Biochemist: The target is an acyl-CoA thioesterase from Bacteroidota, possibly a single domain of it: MVPSYANFGDKVHGGVILSIMDKVAYATAVKHCEGYVVTVGVDGVEFHEPVEIGNLLTLKSRVNYVGKTSMIIGIRAESTDIKTGKITHTNTAYFTMTMKPSESPTEVPGLILRNEEDIRRFAEGKYMKQLGSEKRKMLKGSMEDKSQEELRQMIAGERMQLG

The starting binder is a nanobody: EVQLLESGGGLVQPGGSLRLSCAASGRTVSFLWMAWFRQAPGKERELVSEIFSSGATNYADSVKGRFTISRDNSKNTLYLQMNSLKPEDTAVYYCNALDDTPDGIVSYWGQGTLVTVSS

Predicted starting complex, target first:
């Protein structure tokens, strides 16, 4: 057996990392709210460094913001080379989680903010939620009322061809 | 230091069965989440089945009804019972676990166990 052949393409694909981060976000949210949650959106997914096969992946998560039924979970991913001990920040992502409807309506428990960083993260989360909502309103509302002629005008000159 | 060790792989004929085990060693831990992934030659690693600390489970569509994930919390061991095996199930199977530590949630991978389904 030749270990070097087994390591062709020796990096963990970003999709796998993202799926693990989603599981972390789910676990973090359930721990906080003790309810059934789903992922609504993910922001900030930029893989700055690859994760090598064989490195230890550490996911530092916290509930940054809570609304009535929603939470924003911040997750910092770090990769540790177990031979050298070198730690690399691979990405940070923000998962928006919402509680599923149930027969017993419940609200997400509030957060206790203990320091300036907690306050900053909460404020950032509130802002992210607001921006996301406004983006959805702009896209959906603006596009629903547009005619085909208007849509074609909006994309005139872009790198496409109608087929 | 937690280590995951898979076992139970091997060569089996189509229609056969195998039971994979993933034993955690080092310190005794209660994992938030454990899963089986697989990677066929030339393909990306894919999620096969997962189990949450609540006991809730999920399966990839390609294995539903044929594979059963379970774990024995007293032994920190994850199992995958694989029935009605097909050549398409040939892959290296990896165990993954998420450990909730004071310094963050740590993802551990096993080294993998080879399953070959061939006539």
């Amino acid at each position: 057996m030749v270990p070097s052949y087994a390591n062709f393409g020796d990096k963990v694909h970003g999709g796998v990392i993202l799926s693990i981060m989603d599981k972390v976000a789910y676990a973090t949210a359930v721990k906080h709210c003790e309810g059934y949650v789903v992922t609504v959106g993910v922001d900030g997914v930029e893989f700055h460094e690859p994760v090598e096969i064989g490195n230890l992946l550490t996911l530092k998560s916290r509930v940054n913001y809570v609304g009535k039924t929603s939470m924003i979970i911040g997750i910092r991913a770090e990769s540790t080379d177990i031979k050298t001990g070198k730690i690399t920040h691979t990405n940070t992502a923000y998962f928006t989680m919402t509680m599923k409807p149930s027969e017993s309506p419940t609200e997400v428990p509030g957060l206790i903010l203990r320091n300036e960083e907690d306050i900053r993260r909460f404020a950032e989360g509130k802002y992210m939620k607001q921006l996301g909502s406004e983006k959805r309103k702009m896209l959906k509302g603006s596009m629903e009322d547009k005619s085909q002629e208007e849509l074609r005008q909006m994309i005139a000159g872009e790198r496409m061809q109608l087929g | 230091e937690v280590q995951l060790l898979e076992s139970g792989g091997g060569l089996v004929q189509p229609g056969g069965s195998l039971r994979l085990s993933c034993a955690a060693s080092g310190r005794t831990v209660s994992f938030l989440w454990m899963a089986w992934f697989r990677q066929a030659p030339g393909k990306e690693r894919e999620l096969v089945s997962e189990i949450f600390s609540s006991g809730a489970t999920n399966y990839a569509d390609s294995v539903k009804g044929r594979f059963t994930i379970s774990r024995d919390n007293s032994k920190n061991t994850l199992y995958l019972q694989m029935n009605s095996l097909k050549p398409e199930d040939t892959a290296v199977y990896y165990c993954n676990a998420l450990d909730d530590t004071p310094d963050g949630i740590v993802s551990y991978w096993g080294q993998g166990t080879l399953v070959t389904v061939s006539s």

Structural biologist: All the structures and outcomes here are computed predictions, with no experiment to confirm them.

Biochemist: Numbering sequentially along each chain, the first step mutates the binder's Leu98 to Tyr, in CDR3. What happens?

Structural biologist: It ranks far lower than the starting design, which remains our template, the best design so far. Leu98 lightly brushes the target's helical residues Ile20, Lys23 and Val24, and with tyrosine the binder cannot be placed reliably. Perhaps the larger, hydroxyl-bearing ring does not fit against that helix.

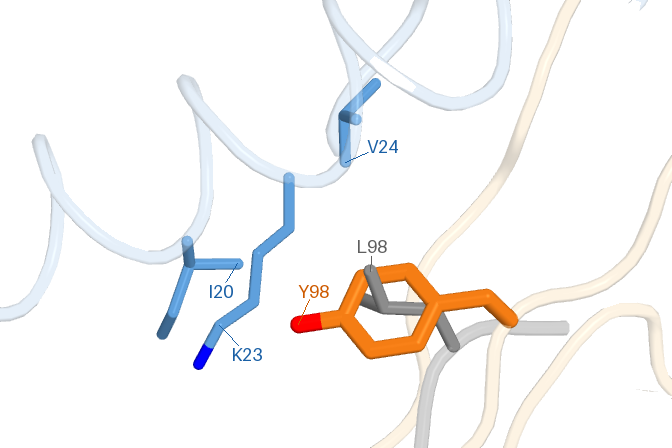
Leu98 to Tyr, with the old side chain gray, the new one orange, and target residues Ile20, Lys23 and Val24 blue. In every panel, a dashed line is a polar contact in that particular model; only those that persist from model to model count as bonds in the text.

Biochemist: What about Leu32 to Asp in CDR1, together with Ile105 to Thr in CDR3?

Structural biologist: The pair is strongly disfavored by the calculation, so the template stays. Leu32 grazes the target's Ala27, while Ile105 rests on target Val24 and forms a backbone hydrogen bond with target Leu59. The variant has no dependable binding geometry. Both mutations put polar groups beside nonpolar surface, so either could be responsible.

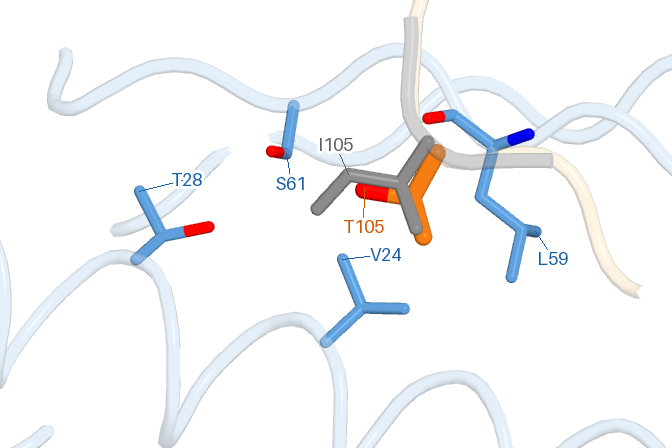
Ile105 to Thr, overlaid on the earlier pose, with target Val24, Thr28, Leu59 and Ser61.

Biochemist: And Ile105 to Phe, by itself?

Structural biologist: That ranks higher and becomes the template. Phe105 keeps the contact with target Val24 and the backbone bond to Leu59, and it also reaches Ala27. The broader ring probably covers more of the helix's nonpolar face. Elsewhere, the binder's Trp33 gains target Ile20, and its Phe52 trades target Tyr26 for Lys23.

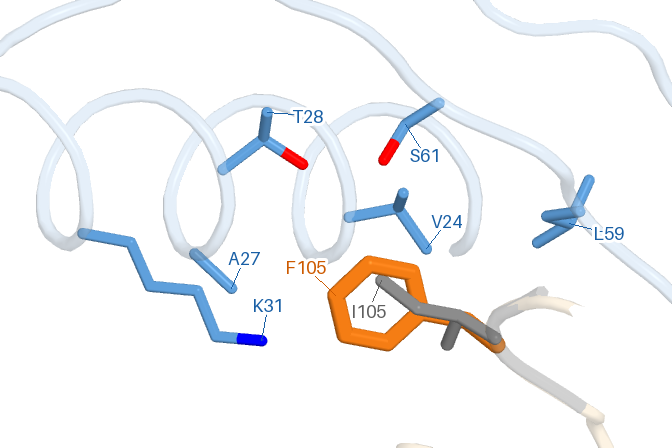
Ile105 to Phe among target residues including Val24, Ala27 and Leu59.

Biochemist: The next step combines Asp100 to Ser and Ser107 to Val, both in CDR3. How does it fare?

Structural biologist: The predicted effect is negative, and neither is kept. Val107 preserves serine's packing and backbone bond with target Leu57, and adds contacts with Ile20 and Leu59. However, Asp100 forms a salt bridge with target Lys31, whereas Ser100 has no lasting partner. Losing that charge pair may outweigh whatever the valine offers.

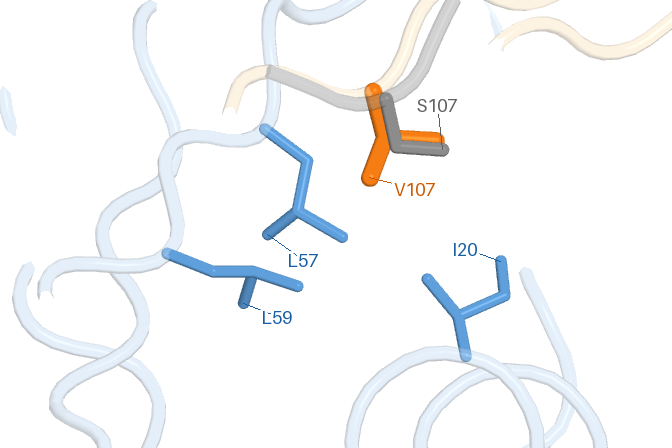
Ser107 to Val beside target Ile20, Leu57 and Leu59.

Biochemist: In the same loop, what comes of Asp103 to Ala with Ser107 to Asn?

Structural biologist: This variant is expected to be a stronger binder, and both mutations enter the template. Asn107 holds target Leu57 as serine does, backbone bond included, and its longer side chain reaches target Ile20. Position 103 only skims the target's Thr58 and Lys60, before and after. The added packing is a plausible cause, but the two mutations' effects cannot be separated.

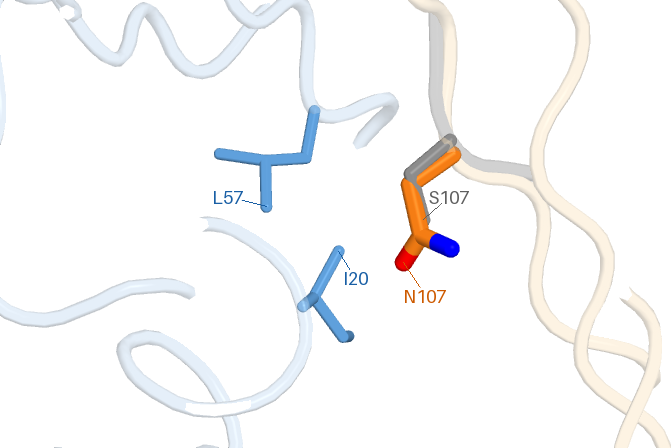
Ser107 to Asn beside target Ile20 and Leu57.

Biochemist: Now the binder's Thr28 to Pro, in CDR1, with Phe105 to Ile?

Structural biologist: That ranks much lower and is set aside. Binder position 28 makes no persistent contact as either residue. Ile105 retains target Val24 and the bond to Leu59 but gives up Ala27. The binder also shifts: its Trp33 moves from target Ile20 to Ala27, its Leu98 gains Ile20, and its Phe37 and Arg45 lose target Val16 and Ile53, respectively. This fits the earlier preference for phenylalanine, though the proline may contribute.

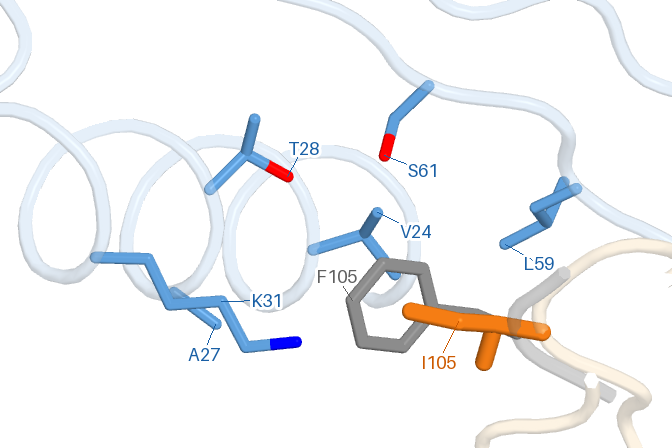
Phe105 to Ile among target residues including Val24, Ala27 and Leu59.

Biochemist: How about Ala103 to Val and Phe105 to Pro?

Structural biologist: The predicted effect is large and negative, leaving the template unchanged. No credible arrangement of the complex emerges. Ala103 is only at the edge of target Thr58 and Lys60, but Phe105 bonds to the backbone of the target's strand at Leu59. Proline has no amide hydrogen and suits strand pairing poorly, so it could spoil that pairing while also removing the ring. The valine's share is unknown.

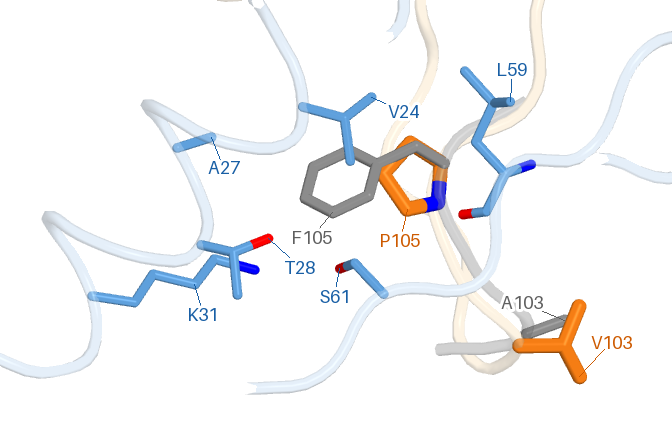
Phe105 to Pro and Ala103 to Val, overlaid on the earlier pose, with target residues including Val24, Ala27 and Leu59.

Biochemist: What does Leu32 to Ile do alongside Glu50 to Asp, in CDR2?

Structural biologist: The calculation favors the pair, which gives the new template. Asp50 keeps glutamate's salt bridge to target Lys23, while Ile32 loses the contact with target Ala27 that Leu32 has by now established. The binder's Phe52 regains target Tyr26 and its Leu98 settles against Ile20, although its Trp33, Arg45 and Trp109 lose target Ile20, Ile53 and Val12, respectively. A shorter acid might let the surfaces seat better, but this mixed exchange does not clearly explain the gain or single out either mutation.

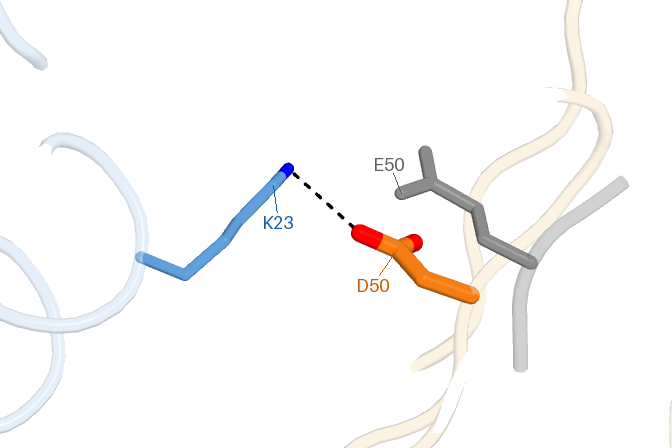
Glu50 to Asp beside target Lys23.

Biochemist: Next comes Asn58 to Trp in CDR2, with Asp100 to Lys. What is the prediction?

Structural biologist: It is expected to be a far weaker binder, so neither carries forward. In the template, Asn58 only grazes target Lys23, and Asp100 pairs with target Lys31. The variant finds no convincing placement. Lys100 would face another positive charge, which suggests repulsion, and the bulky tryptophan could add crowding.

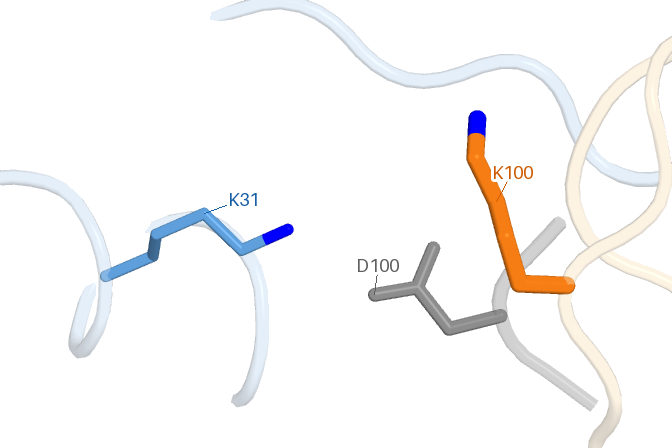
Asp100 to Lys, overlaid on the earlier pose, with target Lys31.

Biochemist: And Asp50 to Arg with Asp100 to Ser?

Structural biologist: This ranks far below the template, which stands. The two aspartates form salt bridges with target Lys23 and Lys31, and the variant has no reliable position on the target. One acid becomes positive and the other neutral, so the likely cause is lost charge complementarity with those lysines.

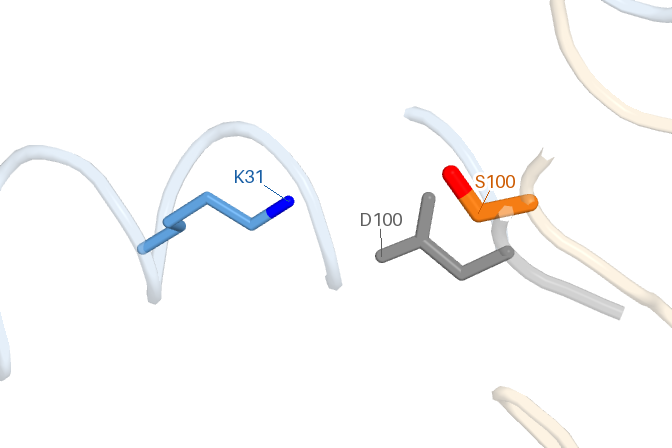
Asp100 to Ser, overlaid on the earlier pose, with target Lys31.

Biochemist: Within CDR3, what about Gly104 to Ser plus Phe105 to Ile?

Structural biologist: They are heavily disfavored by the calculation and are dropped. Ser104 keeps glycine's faint contacts with target Thr58 and Leu59 and also brushes Lys60. Ile105 again holds target Val24 and the Leu59 backbone but misses Ala27. Losing the ring probably matters, and serine might also restrict a backbone shape that glycine allows.

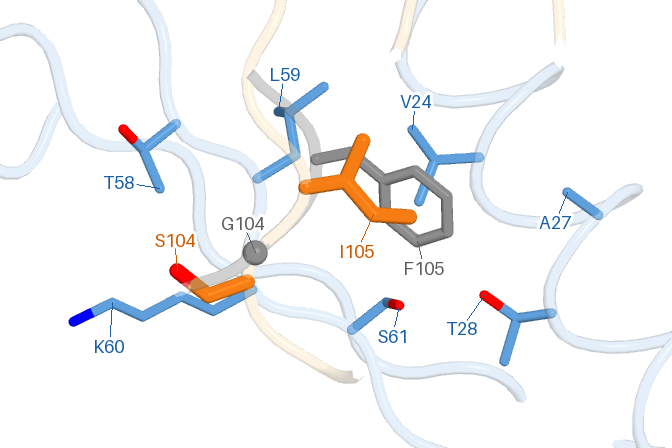
Phe105 to Ile and Gly104 to Ser with target residues including Val24, Ala27, Thr58, Leu59 and Lys60.

Biochemist: Another step pairs Asp100 to Arg with Tyr108 to Trp, also in CDR3. Where does it rank?

Structural biologist: Much lower, so the template is retained. Asp100 pairs with target Lys31 and Tyr108 lies against target Leu56, but after the mutations the binder's placement is uncertain. Arginine, like lysine, would bring a positive charge toward Lys31. The larger ring at 108 may also fit poorly.

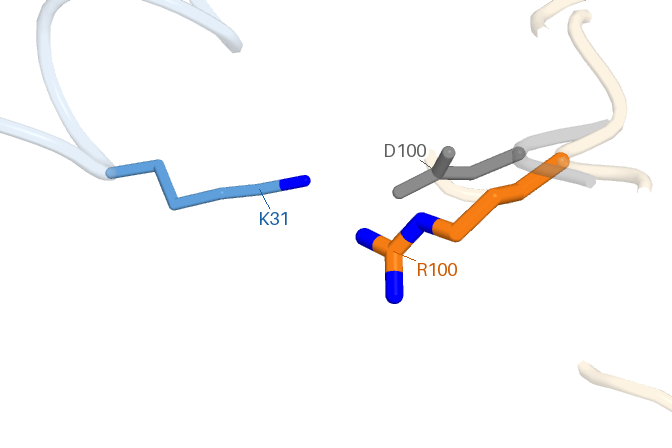
Asp100 to Arg, overlaid on the earlier pose, with target Lys31.

Biochemist: What if Tyr108 to Trp comes with Phe105 to Tyr?

Structural biologist: The predicted effect is strongly negative, and the template holds. The binder moves: Tyr105 leaves target Val24 and Ala27 for Thr28, Lys31 and Ser61, and its backbone bond switches from Leu59 to Ser61. Trp108 loses target Leu56 and finds no stable replacement. The binder's Ile32, Trp33 and Glu44 gain contacts, but its Phe37, Phe52 and Leu98 lose target Val16, Lys23 and Ile20, respectively. Either the added hydroxyl or the bulkier tryptophan could be pushing CDR3 out of register with the strand.

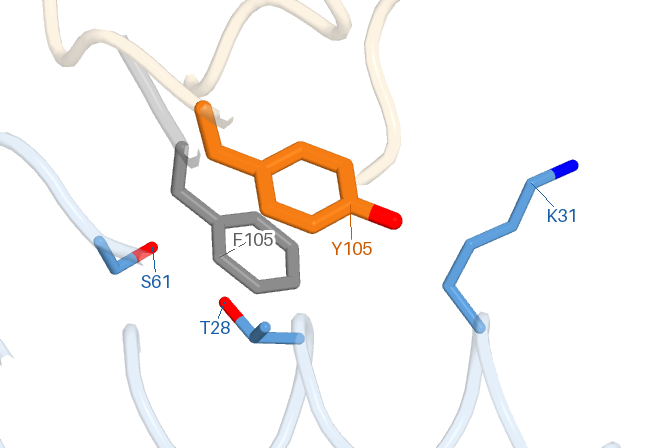
Phe105 to Tyr, with the old binder overlaid on the new pose, beside target Thr28, Lys31 and Ser61.

Biochemist: How do Leu98 to Ser and Gly104 to Ser fare together?

Structural biologist: A much weaker binder is expected, and neither is adopted. In this template Leu98 sits against target Ile20 and Val24, and Gly104 skims target Thr58 and Leu59. Neither serine keeps a consistent contact, the binder shifts, and its Phe105 loses target Ala27. Serine is probably too small and polar to replace the leucine, although the glycine's loss may count too.

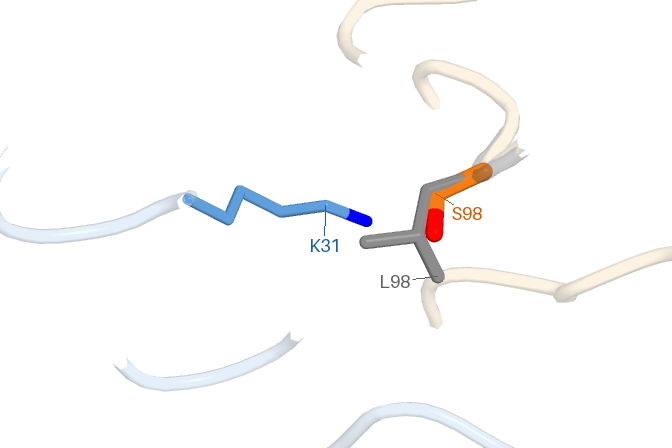
Leu98 to Ser, with the old binder overlaid on the new pose, and target Lys31.

Biochemist: And Asn96 to Phe, at the base of CDR3?

Structural biologist: It ranks far lower and is not kept. Phe96 presses against target Ile20, which asparagine only brushes, but the binder's Asn107 loses Ile20 and its Phe52 loses target Lys23. The ring seems to make its own contact at the expense of existing packing.

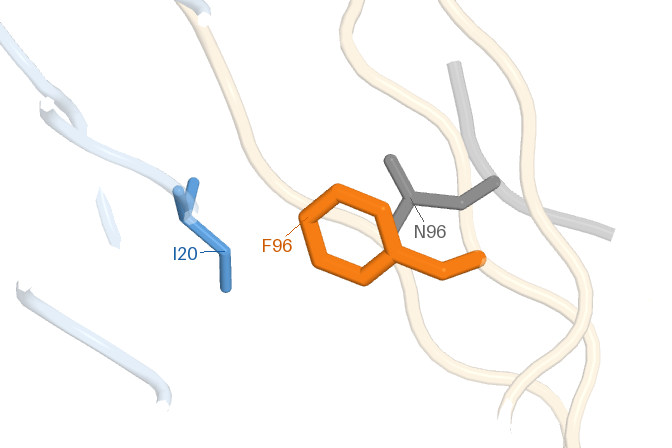
Asn96 to Phe beside target Ile20.

Biochemist: Which design is best overall?

Structural biologist: The template carrying Leu32 to Ile, Glu50 to Asp, Asp103 to Ala, Ile105 to Phe and Ser107 to Asn. It ranks far higher than the start, and its interface is predicted with confidence. Its sequence is: EVQLLESGGGLVQPGGSLRLSCAASGRTVSFIWMAWFRQAPGKERELVSDIFSSGATNYADSVKGRFTISRDNSKNTLYLQMNSLKPEDTAVYYCNALDDTPAGFVNYWGQGTLVTVSS

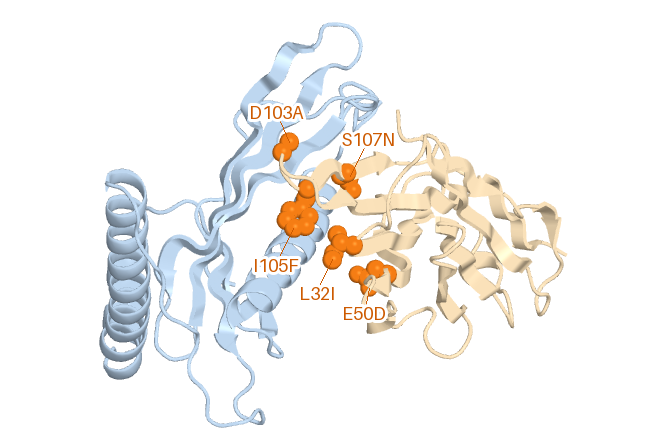
The final complex, with the target pale blue, the binder pale orange, and side chains that differ from the start as orange spheres.

Biochemist: So what does this target want from a binder?

Structural biologist: The predictions favor a CDR3 that pairs with the target's strand while covering the neighboring helix. Binder positions 105 and 107 make backbone bonds to target Leu59 and Leu57, while Val106 and Tyr108 lie against target Leu56. Phenylalanine is the preferred residue tried at 105, spanning target Val24 and Ala27. Medium-sized side chains, Leu98 and Asn107, suit the space around target Ile20.

They also favor acids at binder positions 50 and 100, facing target Lys23 and Lys31. Aromatic residues surround this core: the binder's Trp33 and Phe52 meet target Lys23, Phe52 also meets Tyr26, and framework Phe37 and Trp109 cover target Val16.

The calculation disfavors aromatic bulk at binder positions 96 and 98. On the less direct evidence of paired mutations, it also argues against neutralizing or reversing the acids, serine at 98 or 104, threonine, proline or tyrosine at 105, and tryptophan at 108.